# Side-chain swaps in a nanobody against a Streptomyces secreted protein

A tryptophan sits in a loop of the target, a secreted protein from Streptomyces, with a lysine and an arginine just after it and a helical stretch nearby.

The target sequence, possibly a single domain: MALAATASLTLGAAPATPTVTPTAQLTATLVATAKYRDHRLAVAAGYVPDRYCVVNPGEGGGALGYPHFNHAYDGSTDPRKPTALLYEGDGAGHWKLAGLEWMVVDRDGRMDTDDDRPSLFGQPFRGPLPARYAGQKVHYSLHLWLWKRNPSGRFEPFNPKVVCRPGTTRPRPAVPAAPVAPAAPVAPATPAAPAAPPAAAAP

The starting nanobody (VHH): QLQLVESGGGLVQAGGSMRLSCAASGSIINYLMGWHRQAPGKQRELVAAIFSGGSYQDDSVKGRFTISRDNTKNTVYLQMNSLKVEDTAVYYCARISPWSDDDPDYWGQGTQVTVSS

Predicted starting complex, target first:
Amino acid sequence: MALAATASLTLGAAPATPTVTPTAQLTATLVATAKYRDHRLAVAAGYVPDRYCVVNPGEGGGALGYPHFNHAYDGSTDPRKPTALLYEGDGAGHWKLAGLEWMVVDRDGRMDTDDDRPSLFGQPFRGPLPARYAGQKVHYSLHLWLWKRNPSGRFEPFNPKVVCRPGTTRPRPAVPAAPVAPAAPVAPATPAAPAAPPAAAAP
Amino acid sequence: QLQLVESGGGLVQAGGSMRLSCAASGSIINYLMGWHRQAPGKQRELVAAIFSGGSYQDDSVKGRFTISRDNTKNTVYLQMNSLKVEDTAVYYCARISPWSDDDPDYWGQGTQVTVSS
């Protein structure tokens, strides 16, 4: 049987795929998302506004704005297909595109593993991150501030130039009222010797 | 006001090549620079873009058109090879600021490219 022609087909190396650089990825993202500065086009593309403006829950300040999720792009690591667009809103129907987010659900749902961490733009995703609200899974995320400069860094999650107006953030769950003036945590005496047994000294 | 002036258009036979230039009256550094085209009866469409050394080409021109820039001359180029009749359009240069809410988009007046069979 003649085998010579088919062997070259099977032995040929695949053409080298050009390495996509981080700057080429950023350009692709800018091109793909520039149209979403018109908020109507984002909604038409399937990006759904969240009810709440998201502030940094920590002490660092800043905000994400209003995430607009497109669930057709859940798990996307495509620079042209962010999972969410991050908007500032003025409460009068005017929206300004500020940032972008990609989210990938953690495969095993555990906070103590990170064996499936993706990357994009040469940047590893942050995570695993816990759920912030009911229905959100443990996830990895990447933030990219292309449409409003983030002085804390292009990939930092929260942007100090983004402000959530009062009354627009997610309400915290009600916390049961603390017992009326709990016995103040006893500041430990700072004795020269070990303290008296804690159980006997406990309020 | 920023001005963008396109040049280099004209008549060319199919299979030929042409280079467009877009001279800006101010800096193009840190801006998304793009070439768009509008054929008769069609909407304007993005053809190629360049930002921070990375480039994009629309699938209809990939492998045939190359965008480049010279930051010292504030000039963006579109090298168009293997031209087809369907590339006939007015070609517009644009500058888009990704990082300034108050910095408007700027457009040139356009240059005609006509590809004859």

All structures and outcomes here are computed predictions about the interface, and none has been tested experimentally. Numbering runs sequentially along each chain and follows no antibody scheme.

At the start, binder Leu32, Leu46, Phe51, Tyr56 and Pro98 lie against the target helix bearing Thr27, Leu30 and Val31. In CDR3, Trp99 meets target Leu146 and Arg154, and Asp105 pairs with target Arg37. Each design is built from and compared with the parent sequence, meaning the best so far.

## Alanine in place of Gly54

What does an added methyl group do in CDR2? The predicted effect is strongly positive. Gly54 makes a backbone hydrogen bond to target Thr27, whereas alanine rests against target Val31, a good nonpolar match. The pose shifts, bringing framework Leu46 onto target Ala34 and Lys35 and letting framework Gln43 hydrogen-bond to target Arg40, so the gain may extend beyond the methyl itself. Ala54 is kept.

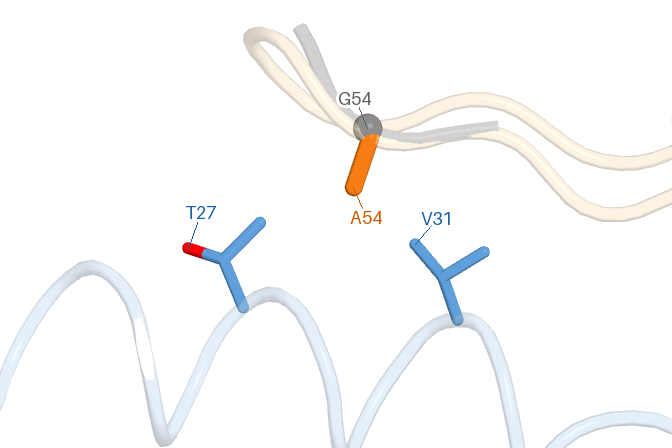
Alanine (orange) in place of Gly54 (gray, old binder laid onto the new pose), with target Thr27 and Val31 (blue). Throughout, dashed lines are the polar contacts of just the one model drawn; a bond that most other predictions lack is treated as absent in the text.

## Histidine in place of Tyr56

Can a smaller ring serve here? The swap is predicted to be deleterious. Tyrosine spans target Val31 and Lys35, while histidine keeps Val31 but trades the lysine for target Ala32. The shorter, more polar ring probably covers this helix less well, and Tyr56 stays.

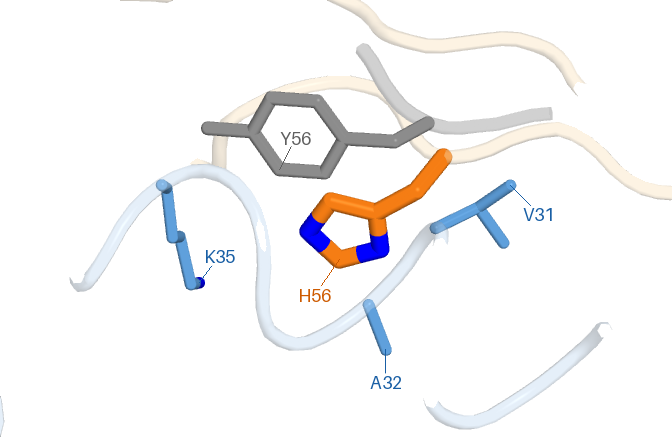
Histidine in place of Tyr56, with target Val31, Ala32 and Lys35.

## Alanine in place of Leu32

What follows from trimming this CDR1 side chain? The predicted effect is strongly negative. Leucine leans on target Leu30, and with alanine the nanobody has no reliable modelled position. Losing that hydrophobic contact is a plausible cause. Leu32 is retained.

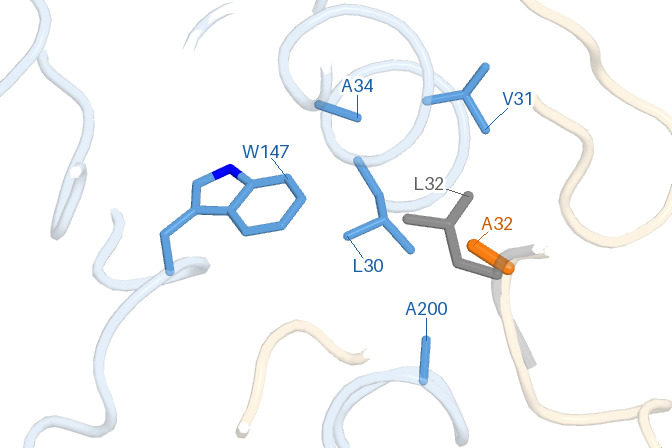
Alanine in place of Leu32, laid onto the earlier pose, with target Leu30, Val31, Ala34 and Trp147.

## Asparagine in place of Ser55

Does a larger polar group matter in CDR2? It is predicted to be neutral. Both residues only graze target Val31, so there seems little to gain or lose. The parent sequence keeps serine.

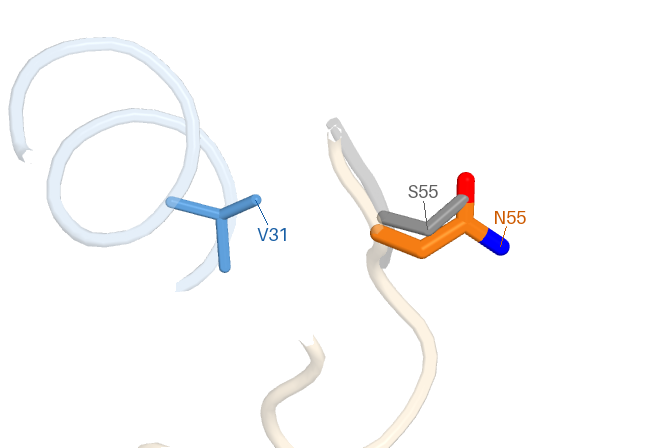
Asparagine in place of Ser55, with target Val31.

## Methionine in place of Phe51

How does a flexible chain compare with a rigid ring? Methionine is predicted to be beneficial. It touches the same target residues, Thr27 and Leu30, but binder Leu32 gains target Val31, and binder Ile96 moves from target Arg37 to Trp147. Its flexibility may let neighbouring nonpolar groups settle better. Met51 joins Ala54 in the parent sequence.

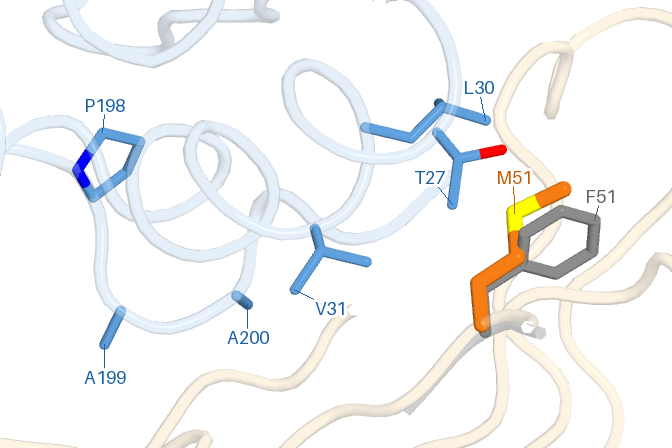
Methionine in place of Phe51, with target Thr27, Leu30 and Val31.

## Lysine in place of Ser97

What does a positive charge do here in CDR3? Its predicted effect is negative. Serine brushes target Arg37 and Trp147, and lysine brushes only Trp147. Binder Trp99 gains a backbone hydrogen bond with target Leu146, but binder Asp101 and Asp102 lose their salt bridges to target Lys148 and Arg149. The new charge may disturb pairing with this basic loop, and the swap is dropped.

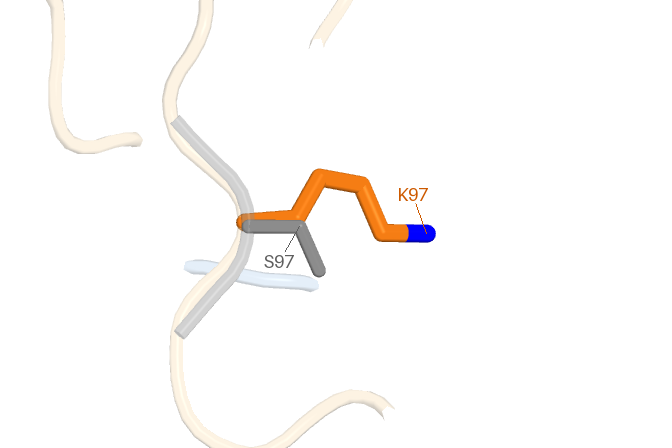
Lysine in place of Ser97, with no target residue close enough to draw.

## Phenylalanine in place of Met51 and Pro98, tyrosine in place of Asp103

How do these three aromatic swaps fare together? The design is predicted to be strongly deleterious. In the parent sequence, Met51 meets target Thr27 and Leu30, Pro98 meets target Leu30 and Trp147, and Asp103 has no stable partner. The variant yields no dependable pose, so no single swap can be blamed. None is kept.

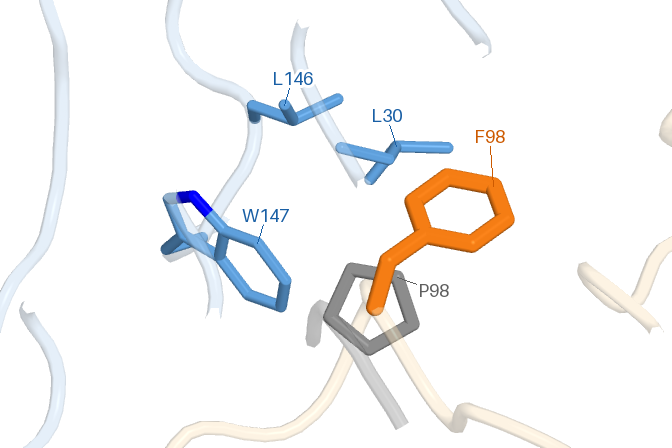
Phenylalanine in place of Pro98, with target Leu30, Leu146 and Trp147.

## Phenylalanine in place of Pro98 and Trp99, tyrosine in place of Asp103

What if all three swaps fall within CDR3? The predicted effect is large and negative. Pro98 lies against target Leu30 and Trp147, while Trp99 hydrogen-bonds to the backbone of target Leu146 and covers Trp147, Lys148 and Arg149. After the swaps the pose moves, and none of the new residues holds a steady contact. Losing the tryptophan may contribute, though it is not tested alone. The parent sequence stands.

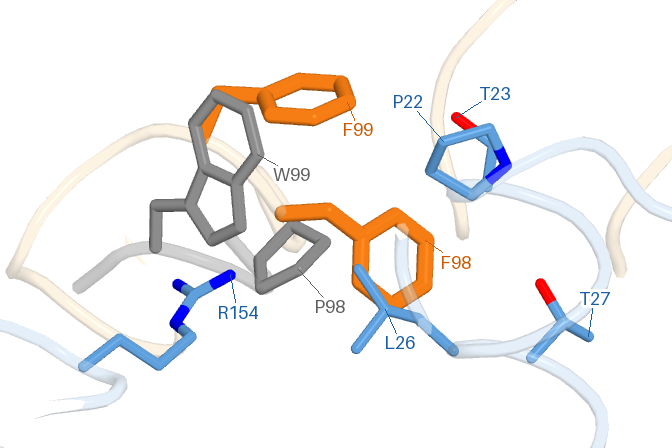
Phenylalanine in place of Trp99 and Pro98, the old binder laid onto the new pose, with target Pro22, Thr23, Leu26, Thr27 and Arg154.

## Valine in place of Met51, arginine in place of Asp102, glutamate in place of Asp105

What comes of changing size and charge together? This design is predicted to be highly deleterious. In the parent sequence, Met51 sits on the target helix, Asp102 pairs with target Arg149 and Lys161, and Asp105 pairs with target Arg37. The variant cannot be placed with confidence. Repulsion between the new arginine and the basic loop is plausible, but either other swap could matter too. All are discarded.

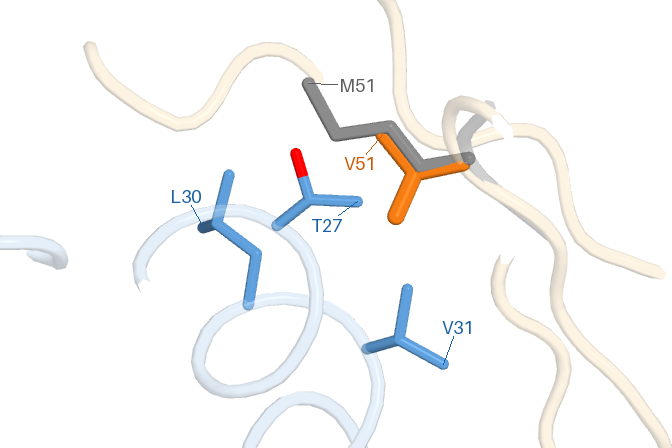
Valine in place of Met51, laid onto the earlier pose, with target Thr27, Leu30 and Val31.

## Alanine in place of Ser97

Does this serine's hydroxyl matter? Removing it is predicted to be neutral. Serine skims target Arg37 and Trp147, and alanine skims only Arg37. The earlier cost of lysine therefore probably reflects added charge or bulk more than a missing hydroxyl. Ser97 remains.

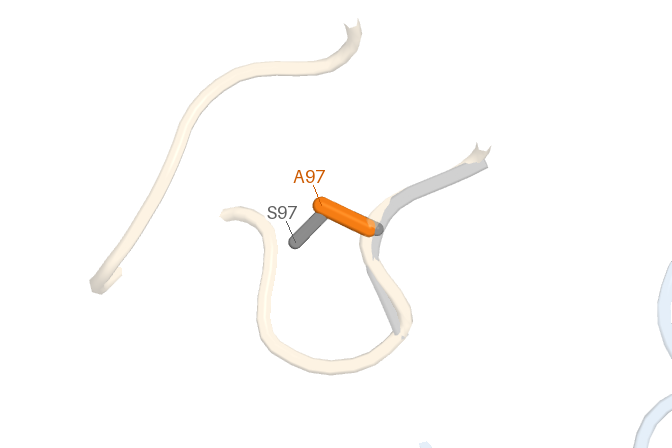
Alanine in place of Ser97, with no target residue near enough to show.

## Phenylalanine in place of Met51 and Trp99, alanine in place of Pro98

How does this mix of nonpolar swaps fare? The predicted effect is negative. Phe51 keeps methionine's partners, but binder Ala98 loses target Leu30 and holds only Trp147. Phe99 touches target Leu146 and bonds to its backbone, giving up tryptophan's contacts with Trp147, Lys148 and Arg149. Smaller CDR3 side chains may cover too little, though the design also undoes the favourable Met51 swap. It is set aside.

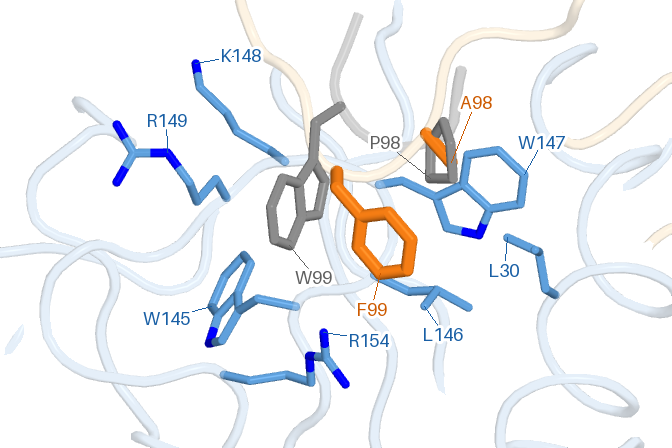
Phenylalanine in place of Trp99 and alanine in place of Pro98, with target Leu30, Trp145 through Arg149, and Arg154.

## Phenylalanine in place of Pro98, tyrosine in place of Asp103, arginine in place of Pro104

What happens when two CDR3 prolines and an aspartate are replaced? The combination is predicted to be beneficial. Phe98 keeps proline's partners, target Leu30 and Trp147. Where Asp103 has no lasting contact, tyrosine hydrogen-bonds to target Glu88 and lies against Lys96 and Lys148, whose long carbon chains suit a ring. Neither residue at position 104 engages the target steadily.

The pose shifts, and binder Trp99 gains target Trp145 while ceasing to pack against Trp147 and Lys148. Phe98 and Tyr103 also appear in two strongly deleterious designs, so context seems to matter, perhaps the retention of both Met51 and Trp99 or the removal of Pro104. All three swaps are carried forward together.

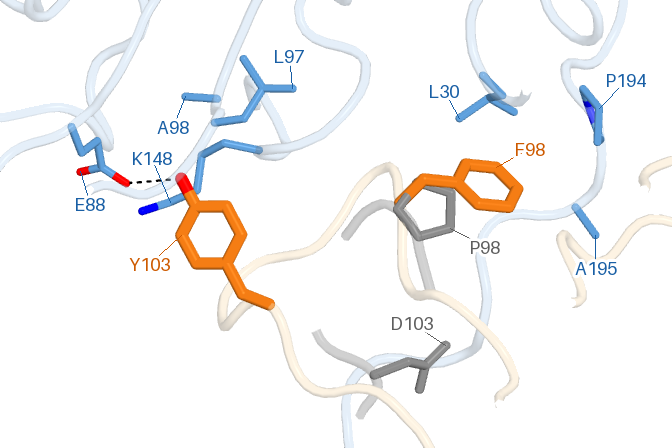
Phenylalanine in place of Pro98 and tyrosine in place of Asp103, with target Leu30, Glu88, Leu97, Ala98 and Lys148.

## Lysine in place of Arg95

Can one basic residue stand in for another? The predicted effect is negligible. Neither holds a steady target contact, and although binder Trp99 loses target Trp145, the design fares about the same. Arg95 stays.

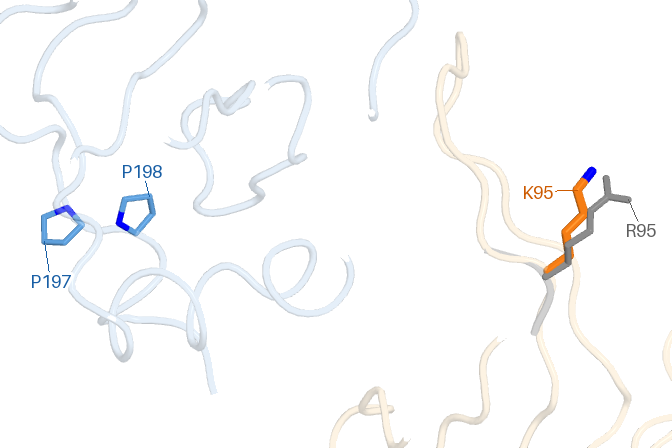
Lysine in place of Arg95, with target Pro197 and Pro198.

## Tryptophan in place of Ser100

What does a bulky ring do beside the target loop? It is predicted to be deleterious. Serine pairs backbone to backbone with target Trp147 and Arg149. Tryptophan loses the Arg149 bond but adds contacts with target Lys96, Leu97 and Lys148. As the pose shifts, binder Trp99 loses its backbone pairing with target Leu146 and Trp147. Other hydrogen bonds form, yet they apparently fail to make up for the original alignment. Ser100 is retained.

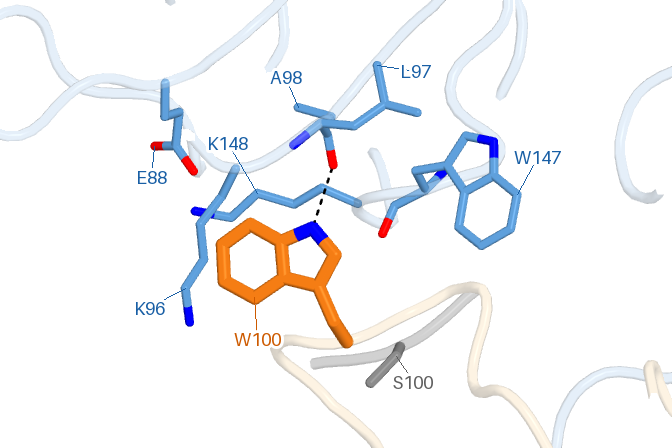
Tryptophan in place of Ser100, the old binder laid onto the new pose, with target Glu88, Lys96, Leu97, Trp147 and Lys148.

## Leucine in place of Asp102

How does a nonpolar group of similar size compare with this acid? The predicted effect is strongly negative. Asp102 has no steady partner in the current pose, whereas leucine touches target Arg149, so the local contacts do not explain the result. Elsewhere, binder Leu32 loses target Trp147, and binder Trp99 loses target Trp145 and its backbone bond with Leu146. Aspartate may support CDR3's shape or complement the nearby positive charge, and it stays.

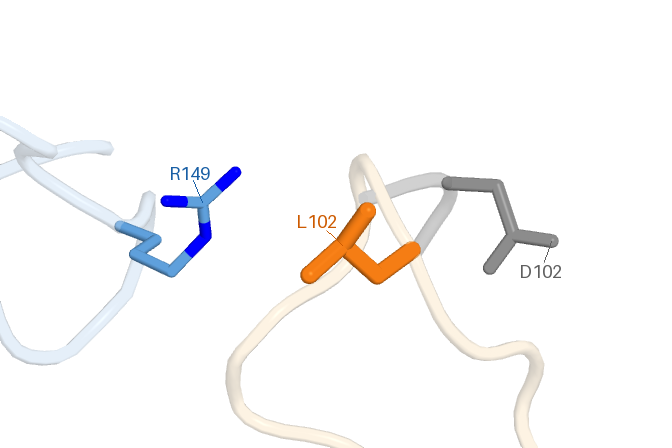
Leucine in place of Asp102, the old binder laid onto the new pose, with target Arg149.

## Serine in place of Phe98

Can a small polar residue occupy this position? The swap is predicted to be highly deleterious. Phenylalanine bridges target Leu30 and Trp147, while serine reaches only Trp147. The pose moves, and binder Trp99 and Ser100 lose their backbone bonds to that tryptophan. A nonpolar bridge between helix and loop probably steadies CDR3. Phe98 remains.

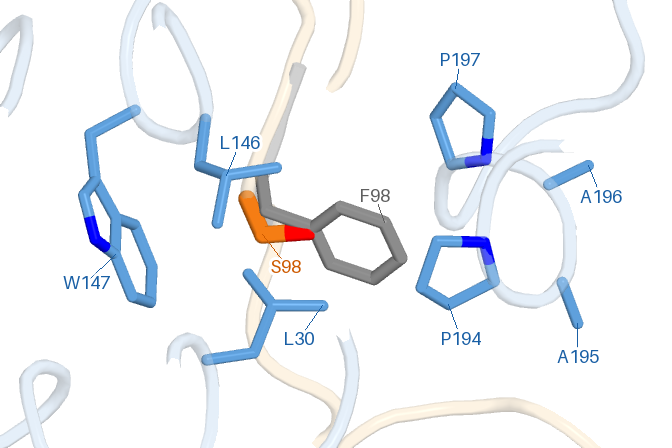
Serine in place of Phe98, with target Leu30, Leu146 and Trp147.

## What this target asks of a binder

The best design carries methionine in place of Phe51, alanine in place of Gly54, phenylalanine in place of Pro98, tyrosine in place of Asp103 and arginine in place of Pro104. Its interface is predicted with confidence and is far better than the starting one.

Its sequence: QLQLVESGGGLVQAGGSMRLSCAASGSIINYLMGWHRQAPGKQRELVAAIMSGASYQDDSVKGRFTISRDNTKNTVYLQMNSLKVEDTAVYYCARISFWSDDYRDYWGQGTQVTVSS

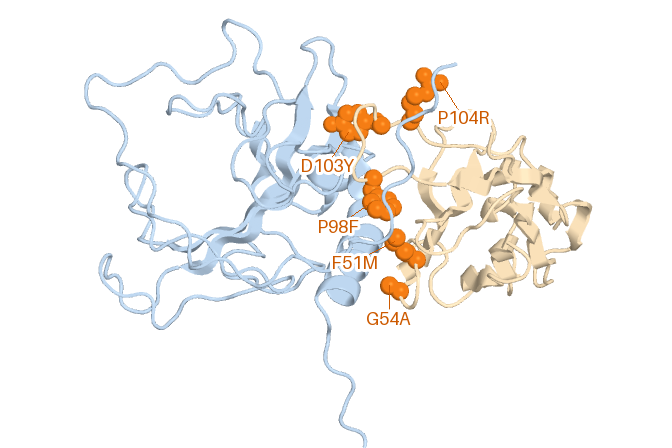
The final complex, with the target pale blue, the binder pale orange and side chains that differ from the start as orange spheres.

Along the target helix from Thr27 to Lys35, the predictions favor largely nonpolar cover from the binder: leucine at 32, flexible methionine at 51, alanine at 54 and tyrosine at 56. At binder position 98 they favor a nonpolar ring that reaches both target Leu30 and Trp147.

Against the target loop, they favor binder Trp99 and a small Ser100 with their backbone pairing intact, followed by acidic Asp101 and Asp102 near target Arg149. Binder Tyr103 reaches target Glu88, though its predicted benefit appears only alongside Phe98 and Arg104. Binder Gln43 and Asp105 supply polar partners for target Arg40 and Arg37, but neither is tested alone.

Binder positions 55, 95 and 97 tolerate the mild swaps tried. The predictions disfavor trimming Leu32 or Tyr56, lysine at 97, serine at 98, a bulky ring at 100 and loss of the acid at 102, even where the replacement touches more of the target.